The target is a DUF3143 domain-containing protein from an unclassified Pseudanabaena: MHLPSSDTPLYNHPLPAIESWLQNQGCKQDKNNVSSWYVRRNGWEAEISMDIEEIRVRYINAIAGNKDIQRVFPYSLSRRDIEDAIFTGP

The starting antibody Fv, numbered sequentially along each chain: VH: EVQLQQSGPELVKPGASVKISCKASGYTFTSYYINWVKQSHGKSLEWIGDITPNSGETSYNQKFKARATLTVDKSSSTAYMELRSLTSEDSAVYYCVKESLDRKNGQLEVVWGTGTTVTVSS VL: DIVMTQSPASLAVSLGQRATISCRASKSYSSSSKKSLHWYQQKPGQPPKLLIYLASNLESGVPVRFSGSGSGTDFTLNIHPVEEEDVATYYCQHTYGFLDTFGSGTKLEIK

The predicted pose of the binder on its target:
């Protein structure tokens, strides 16, 4: 899938482009919820929820004591900014 | 009608490999995960892994990761599972399984393949 | 990794009574995945058949005497009233992230 430029706000990506982008980042779509995605990297893992109004990221067991960190991003950010924010990790 | 037709039974020796096929029909093959499941001698089910047919991306149960390889052939709508370095503990029925959530009504649809019996004998 | 503990391993129930089967996950996952637990029925010589999906949703064509409940780590399948055709092995399946895990199975018999 050809993606819009990385400076394009995420809300200007068609759904297939967003899905292709997440797949290219190594994310796995939830089998039971098409708007939920999982990613595993060296040293961290996260759930990415593509909600109607916002993108929610839950970094699983990111704090001592097995606690999560949750961050929220608007779709008005560019794909580059969202990519840098999410995939750098907690 | 969704169908997953698997290859026939295999009789193999310890240390050998087996490659099982799963031909899909009745749906868009590239749109849904194919899972592989082992069931030995009426025992519990074990998930081996899954594959996204469109991209070829795989996930594996750690128990099988070193010995199993999942692949697809999009042109024939066929998924494959190869299992290497077989032992008697690998004697089982192996299933491919299509899981899909219907976006219109939210119902989970699950179709099991016909099953492939693998027998590992000394 | 998630470990699914299913109990009991076998269960004998009189016709018309209630059968209760439980599955426990070793970890709790919040949000949309808290209920990613499915129940299957398997009769000899057949592949498993889906009964309940997403913890509590009844699959089409499954009798209403089957019901599921739970979220997080503790899940239950109930069969009430038990009928002769319910003799089978029952499995739970948990899906989350990069892993699926089945329970060890519960064999239901009529006493």
């Amino acid at each position: 899938m050809h993606l819009p430029s990385s400076d394009t706000p995420l809300y200007n990506h068609p759904l297939p482009a967003i899905e292709s982008w997440l797949q290219n980042q190594g994310c796995k779509q939830d089998k039971n919820n098409v708007s939920s995605w999982y990613v595993r990297r060296n040293g961290w893992e996260a759930e990415i929820s593509m909600d109607i109004e916002e993108i929610r990221v839950r970094y699983i067991n990111a704090i001592a004591g097995n606690k999560d960190i949750q961050r929220v991003f608007p779709y008005s950010l560019s794909r580059r900014d969202i990519e840098d924010a999410i995939f750098t990790g907690p | 009608e969704v169908q997953l037709q698997q290859s026939g039974p295999e009789l193999v020796k310890p240390g050998a490999s087996v490659k099982i096929s799963c031909k899909a029909s009745g749906y868009t093959f590239t749109s849904y995960y194919i899972n592989w499941v082992k069931q030995s001698h009426g025992k519990s089910l074990e998930w081996i892994g899954d594959i996204t047919p469109n991209s070829g991306e795989t996930s594996y149960n750690q128990k099988f990761k070193a010995r199993a390889t999942l692949t697809v052939d999009k042109s024939s709508s066929t998924a494959y599972m190869e299992l290497r370095s077989l032992t008697s503990e690998d004697s089982a029925v192996y299933y491919c399984v299509k899981e899909s959530l219907d976006r219109k009504n939210g119902q989970l649809e699950v179709v099991w393949g016909t099953g492939t019996t693998v027998t590992v004998s000394s | 990794d998630i470990v699914m503990t299913q109990s009991p391993a076998s269960l004998a129930v009189s016709l018309g009574q209630r059968a209760t089967i439980s599955c426990r996950a070793s970890k709790s996952y919040s949000s949309s995945s808290k209920k990613s637990l499915h129940w299957y029925q398997q009769k000899p010589g057949q592949p498993p058949k889906l009964l309940i999906y997403l913890a509590s949703n009844l699959e089409s064509g499954v009798p209403v005497r089957f019901s599921g409940s739970g979220s997080g780590t503790d899940f239950t399948l109930n069969i009430h009233p038990v009928e002769e055709e319910d003799v089978a092995t029952y499995y739970c399946q948990h899906t989350y992230g990069f892993l699926d895990t089945f329970g060890s199975g519960t064999k239901l018999e009529i006493k």

Nothing here was measured; all structures and effects on binding are predicted by a model.

## Trial 1: Heavy CDR-H1 and H3

The predicted effect of heavy Y33Q, L101A and R103S on binding is neutral. Gln33 keeps the tyrosine's contacts with target Lys28, Lys31 and the Gln29 backbone. Ala101 still meets target Asn32, while Ser103 only grazes target Val34. Smaller side chains seem tolerable here, but the starting design remains the current lead.

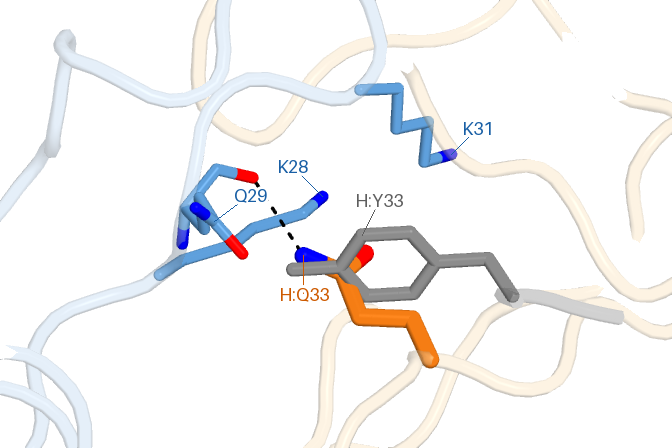
Heavy Y33Q beside target Lys28, Gln29 and Lys31, with the old side chain gray, the new one orange and target residues blue. The close-ups each come from a single predicted structure, whose polar contacts are dashed; the text goes by what most predictions agree on, which may be fewer bonds.

## Trial 2: Light CDR-L1 and L3

With light S31R, S33F and Y96I, affinity will probably fall sharply. The variant cannot be placed reliably. Neither serine had a steady contact, but Tyr96 lay against target Tyr38 and Ile60 and hydrogen-bonded to Arg58. Isoleucine cannot make that bond, which may contribute.

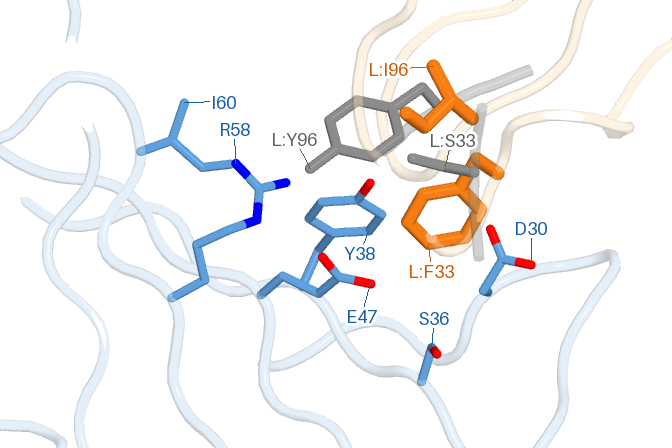
Light Y96I and S33F near target Tyr38, Glu47, Arg58 and Ile60.

## Trial 3: Both third loops

For heavy R103F with light Y96P and D100Q, the computed call is strongly unfavorable. No dependable pose emerges. The swaps remove the arginine touching target Val34, the Tyr96 ring and the charge pairing light Asp100 with target Lys31, so several losses could be adding up.

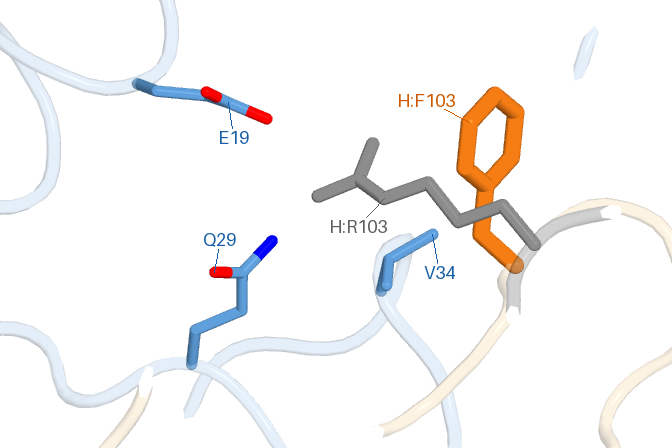
Heavy R103F, laid onto the earlier design's pose, with target Glu19, Gln29 and Val34.

## Trial 4: A serine in each chain and a glycine

In this model, heavy S59V with light S33T and G97K appears to leave the binder far worse at binding. Its position is uncertain. Valine cannot reproduce Ser59's hydrogen bond to target Lys28. Gly97 sat just beside that lysine and target Tyr38, where a long, positive side chain may fit badly.

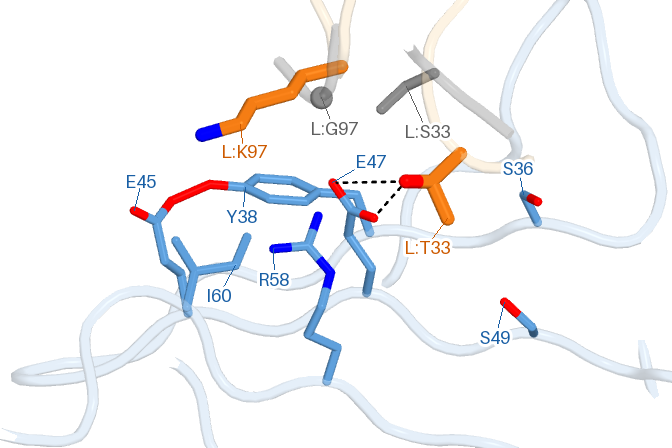
Light G97K and S33T with target Tyr38, Glu45, Glu47 and Arg58.

## Trial 5: CDR-H3 and L1

Heavy E99D and L101H with light S31Y are expected to leave binding about as is. Asp99 meets target Lys31 more fully, and Tyr31 reaches target Arg58. Heavy His101 shifts from target Asn32 to Val34, heavy Arg103 does the reverse, and heavy Asp102 also touches Val34. The rearrangement brings no clear advantage and is not kept.

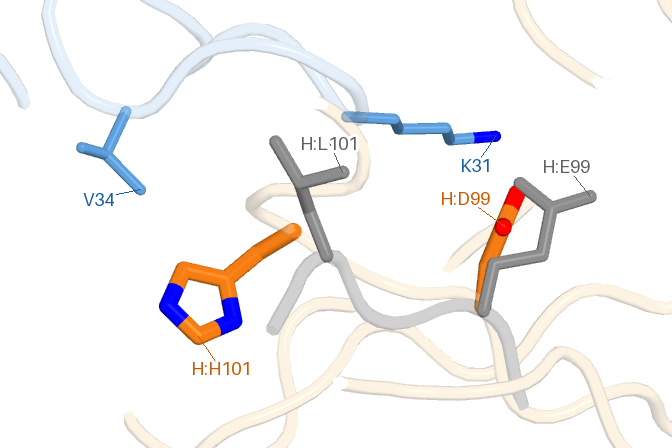
Heavy L101H and E99D by target Lys31 and Val34, with the old binder laid onto the new pose.

## Trial 6: Light CDR-L2 and L3

The modelled effect of light L54M, G97S and F98W is a large reduction in binding. The complex is too uncertain to read. Leu54 had touched target Asn32, and Phe98 had nestled among target Lys28, Tyr38, Val39 and Arg40. A larger ring and a side chain at 97 could crowd that patch.

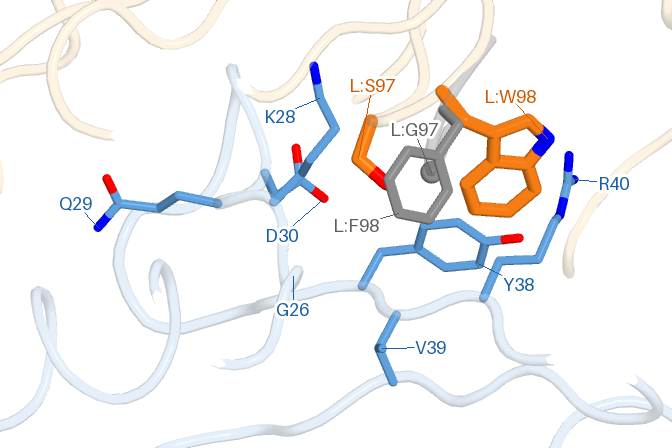
Light F98W and G97S near target Lys28, Tyr38, Val39 and Arg40.

## Trial 7: Light positions 33, 38 and 98

Given light S33L, H38Q and F98W, affinity will probably drop steeply. Again no pose is trustworthy. Tryptophan's recurrence makes it a suspect, but replacing light His38 also puts a hydrogen bond to target Asn32 at risk.

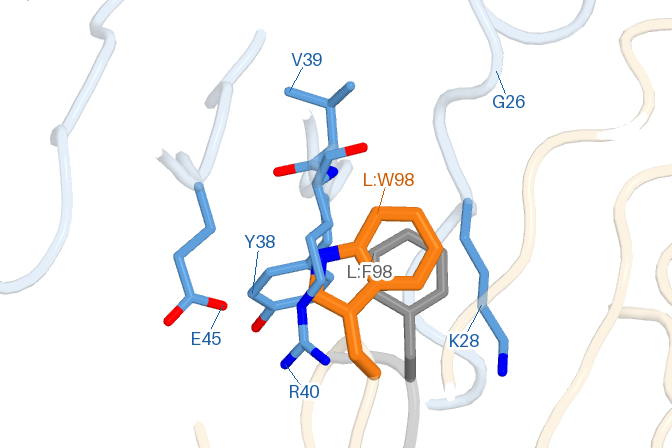
Light F98W with target Lys28, Tyr38, Val39 and Arg40.

## Trial 8: Light positions 31, 96 and 97

The prediction for light S31I, Y96W and G97N is strongly unfavorable. The binder finds no convincing placement. Tryptophan stays aromatic but lacks the hydroxyl of Tyr96, the partner of target Arg58, and asparagine adds bulk near target Lys28. Either could matter.

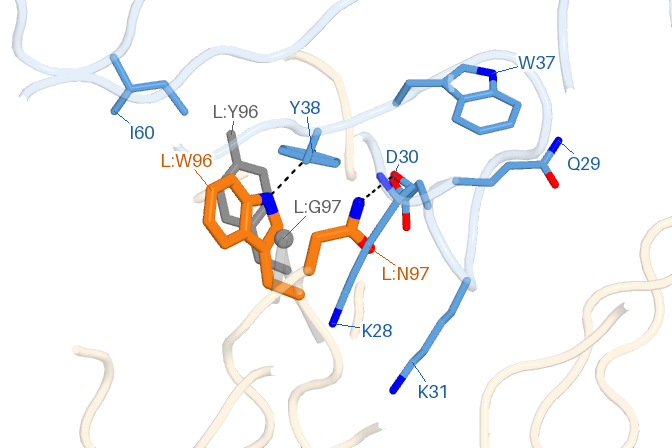
Light G97N and Y96W near target Lys28, Lys31, Tyr38 and Ile60.

## Trial 9: CDR-H3, L2 and L3

In this model, heavy R103N with light L54I and F98D leaves the binder worse at binding. Asn103 only brushes target Val34, while Ile54 still meets target Asn32, as the light Thr95 backbone now does. Asp98 gains a salt bridge to target Arg40 but loses Lys28 and Val39, and light Tyr96 slips off target Tyr38. The charge pair probably cannot replace the ring's broad coverage.

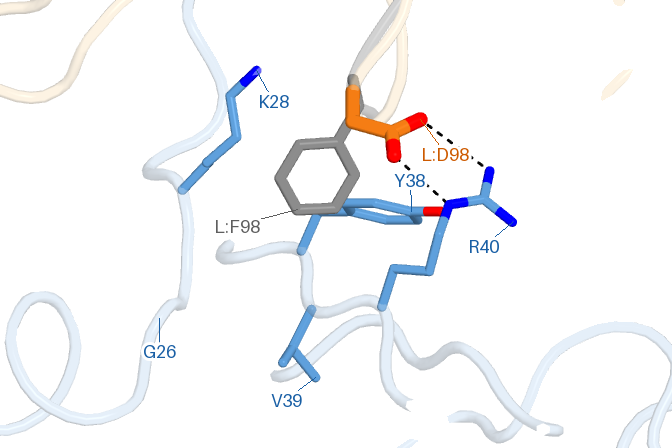
Light F98D beside target Lys28, Tyr38, Val39 and Arg40.

## Trial 10: CDR-H2, H3 and L1

Heavy S59Q and L101S with light S32D are expected to weaken binding. The new contacts cannot be read with confidence. Previously, these positions met target Lys28, Asn32 and Glu47 respectively. A short acid replacing the serine that hydrogen-bonded to Glu47 may be repelled.

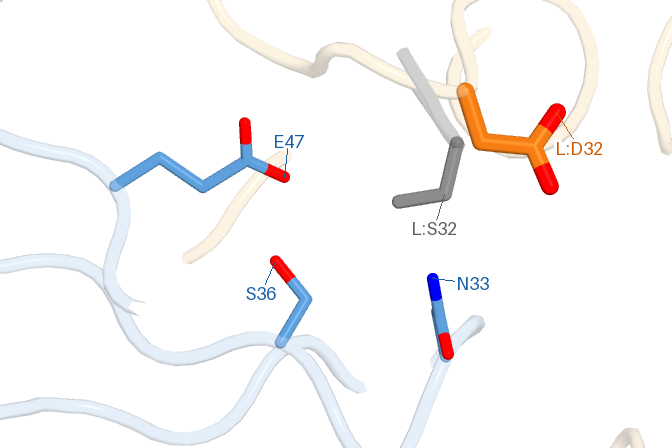
Light S32D near target Asn33, Ser36 and Glu47.

## Trial 11: All three heavy loops

The predicted effect of heavy Y33F, E57L and E99Q is a large improvement in binding. Phe33 gives up the backbone hydrogen bond to target Gln29 but lies against Lys28, Gln29 and Lys31. Leu57 reaches target Lys28, where glutamate had no steady contact, and Gln99 settles against Lys31. Light Ser30 gains a hydrogen bond to target Glu47.

Losing two acids near lysines sounds costly, but neither formed a salt bridge, and covering the lysines' hydrocarbon stems may be worth more. All three swaps carry forward in the current lead.

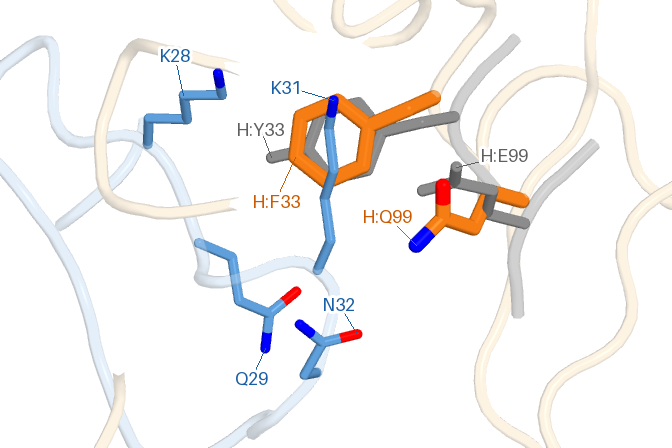
Heavy Y33F and E99Q with target Lys28, Gln29, Lys31 and Asn32.

## Trial 12: Heavy CDR-H1 and H2

With heavy F33Y, I34M and N54G, affinity will probably decrease. Tyr33 restores the bond to the target Gln29 backbone, and position 34 stays out of contact. Gly54, however, loses the hydrogen bond that Asn54 makes to target Gln23 in the current lead, and light Ser30 loses one to target Arg58. The reversion alone cannot be blamed.

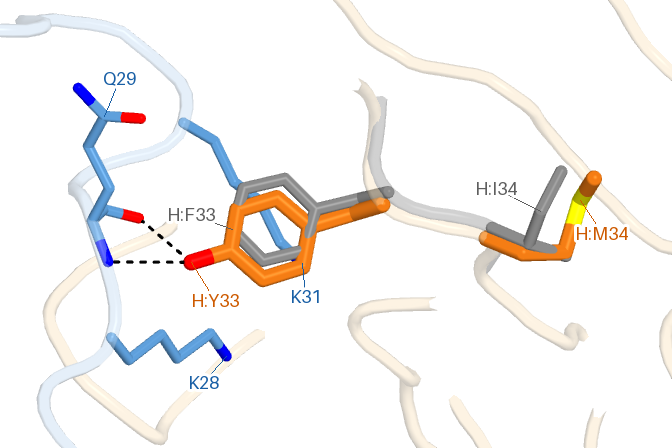
Heavy F33Y and I34M near target Lys28, Gln29 and Lys31.

## Trial 13: Heavy 50 and 101, light 38

For heavy D50R and L101N with light H38L, the computed verdict is strongly unfavorable. No reliable complex results. Asp50 formed salt bridges with target Lys28 and Lys31, so arginine likely turns attraction into repulsion. The other swaps both alter partners of target Asn32.

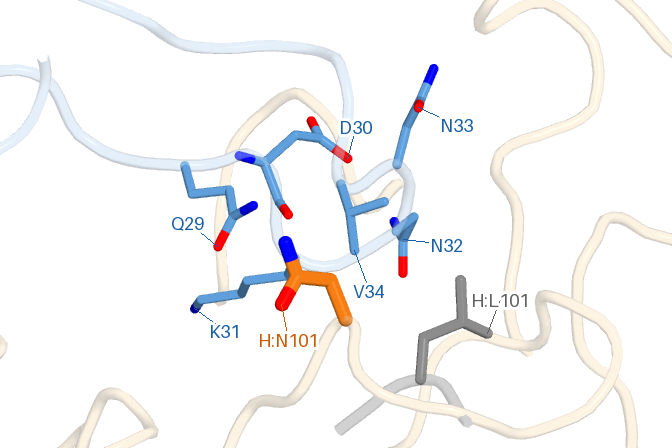
Heavy L101N, laid onto the earlier design's pose, by target Lys31, Asn32 and Val34.

## Trial 14: All three light loops

In this model, light S32E, N57K and T95S leave binding no better or worse. Glu32 trades hydrogen bonds with target Tyr38 and Glu47 for a salt bridge to Arg56, perhaps beyond the reach of the earlier aspartate. Lys57 makes no steady contact, Ser95 loses threonine's bond to target Asn32, and light Ser30 releases Glu47. The current lead stands.

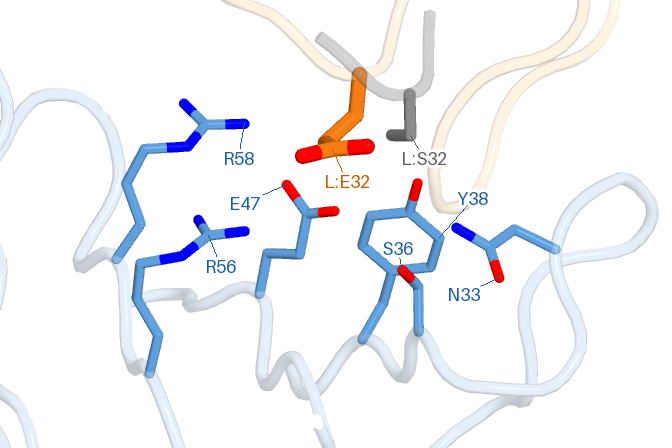
Light S32E among target Tyr38, Glu47, Arg56 and Arg58.

## Trial 15: Light positions 29, 36 and 100

Light Y29F, S36T and D100F are expected to weaken binding greatly. The pose becomes unreliable. Tyr29 and Ser36 only skimmed target Arg58 and Asn32, so losing the Asp100 salt bridge to target Lys31 is the likeliest explanation.

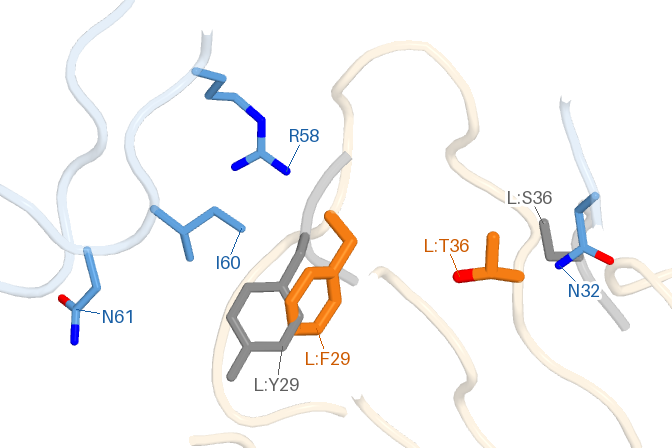
Light S36T and Y29F near target Asn32, Arg58 and Ile60.

## Trial 16: CDR-H1, H3 and L1

The modelled effect of heavy Y32G and N105T with light S32L is an improvement in binding. Leu32 exchanges serine's hydrogen bonds for close packing against target Ser36, Tyr38 and Glu47, suggesting that this strand surface welcomes a nonpolar cover. Light Tyr96 also leans onto Glu47, while light Ser30 loses its bond to target Arg58. Neither heavy position has a steady contact before or after, so contacts cannot explain any part they play. All three swaps are kept.

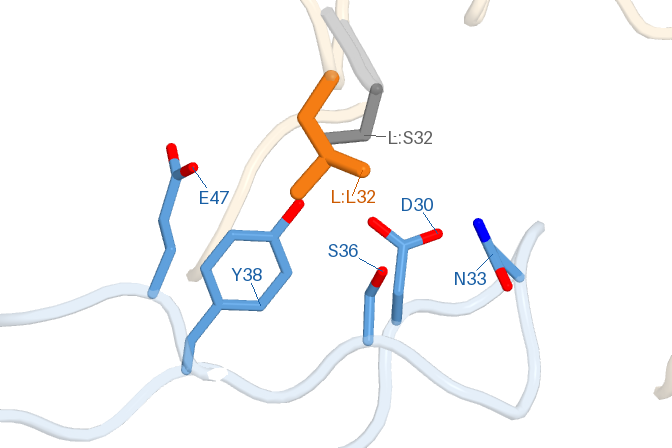
Light S32L beside target Ser36, Tyr38 and Glu47.

## The final design

The best design carries heavy Y32G, Y33F, E57L, E99Q and N105T with light S32L, and is predicted to bind far better than the start, with a confidently modelled interface.

Its sequence: VH: EVQLQQSGPELVKPGASVKISCKASGYTFTSGFINWVKQSHGKSLEWIGDITPNSGLTSYNQKFKARATLTVDKSSSTAYMELRSLTSEDSAVYYCVKQSLDRKTGQLEVVWGTGTTVTVSS VL: DIVMTQSPASLAVSLGQRATISCRASKSYSSLSKKSLHWYQQKPGQPPKLLIYLASNLESGVPVRFSGSGSGTDFTLNIHPVEEEDVATYYCQHTYGFLDTFGSGTKLEIK

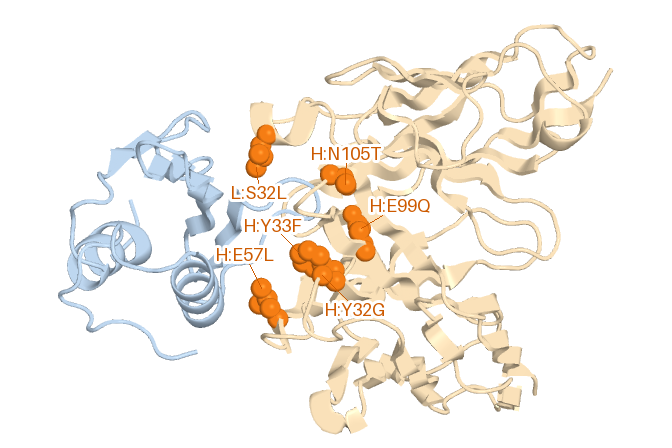
The final complex, with the target pale blue, the binder pale orange and side chains that differ from the start as orange spheres.

## What the target wants

The predictions favor surrounding target Lys28 and Lys31 with both charge and close packing. Heavy Asp50 and light Asp100 supply salt bridges, heavy Asn35 and Ser59 give hydrogen bonds, and heavy Phe33, Leu57 and Gln99 lie against the lysines. Nearby, light His38 and Thr95 offer polar partners to target Asn32, as heavy Asn54 does to target Gln23.

On the strands around target Tyr38, they favor light Phe98 and Tyr96 as aromatic cover, a compact glycine at light 97 and leucine at light 32. Heavy 101 and 103 appear more forgiving.

Variants that remove the salt-bridging aspartates, add a side chain at light 97 or replace either CDR-L3 ring all fare worse in the predictions, so those changes look best avoided. Because every swap came in a group, these preferences remain inferences.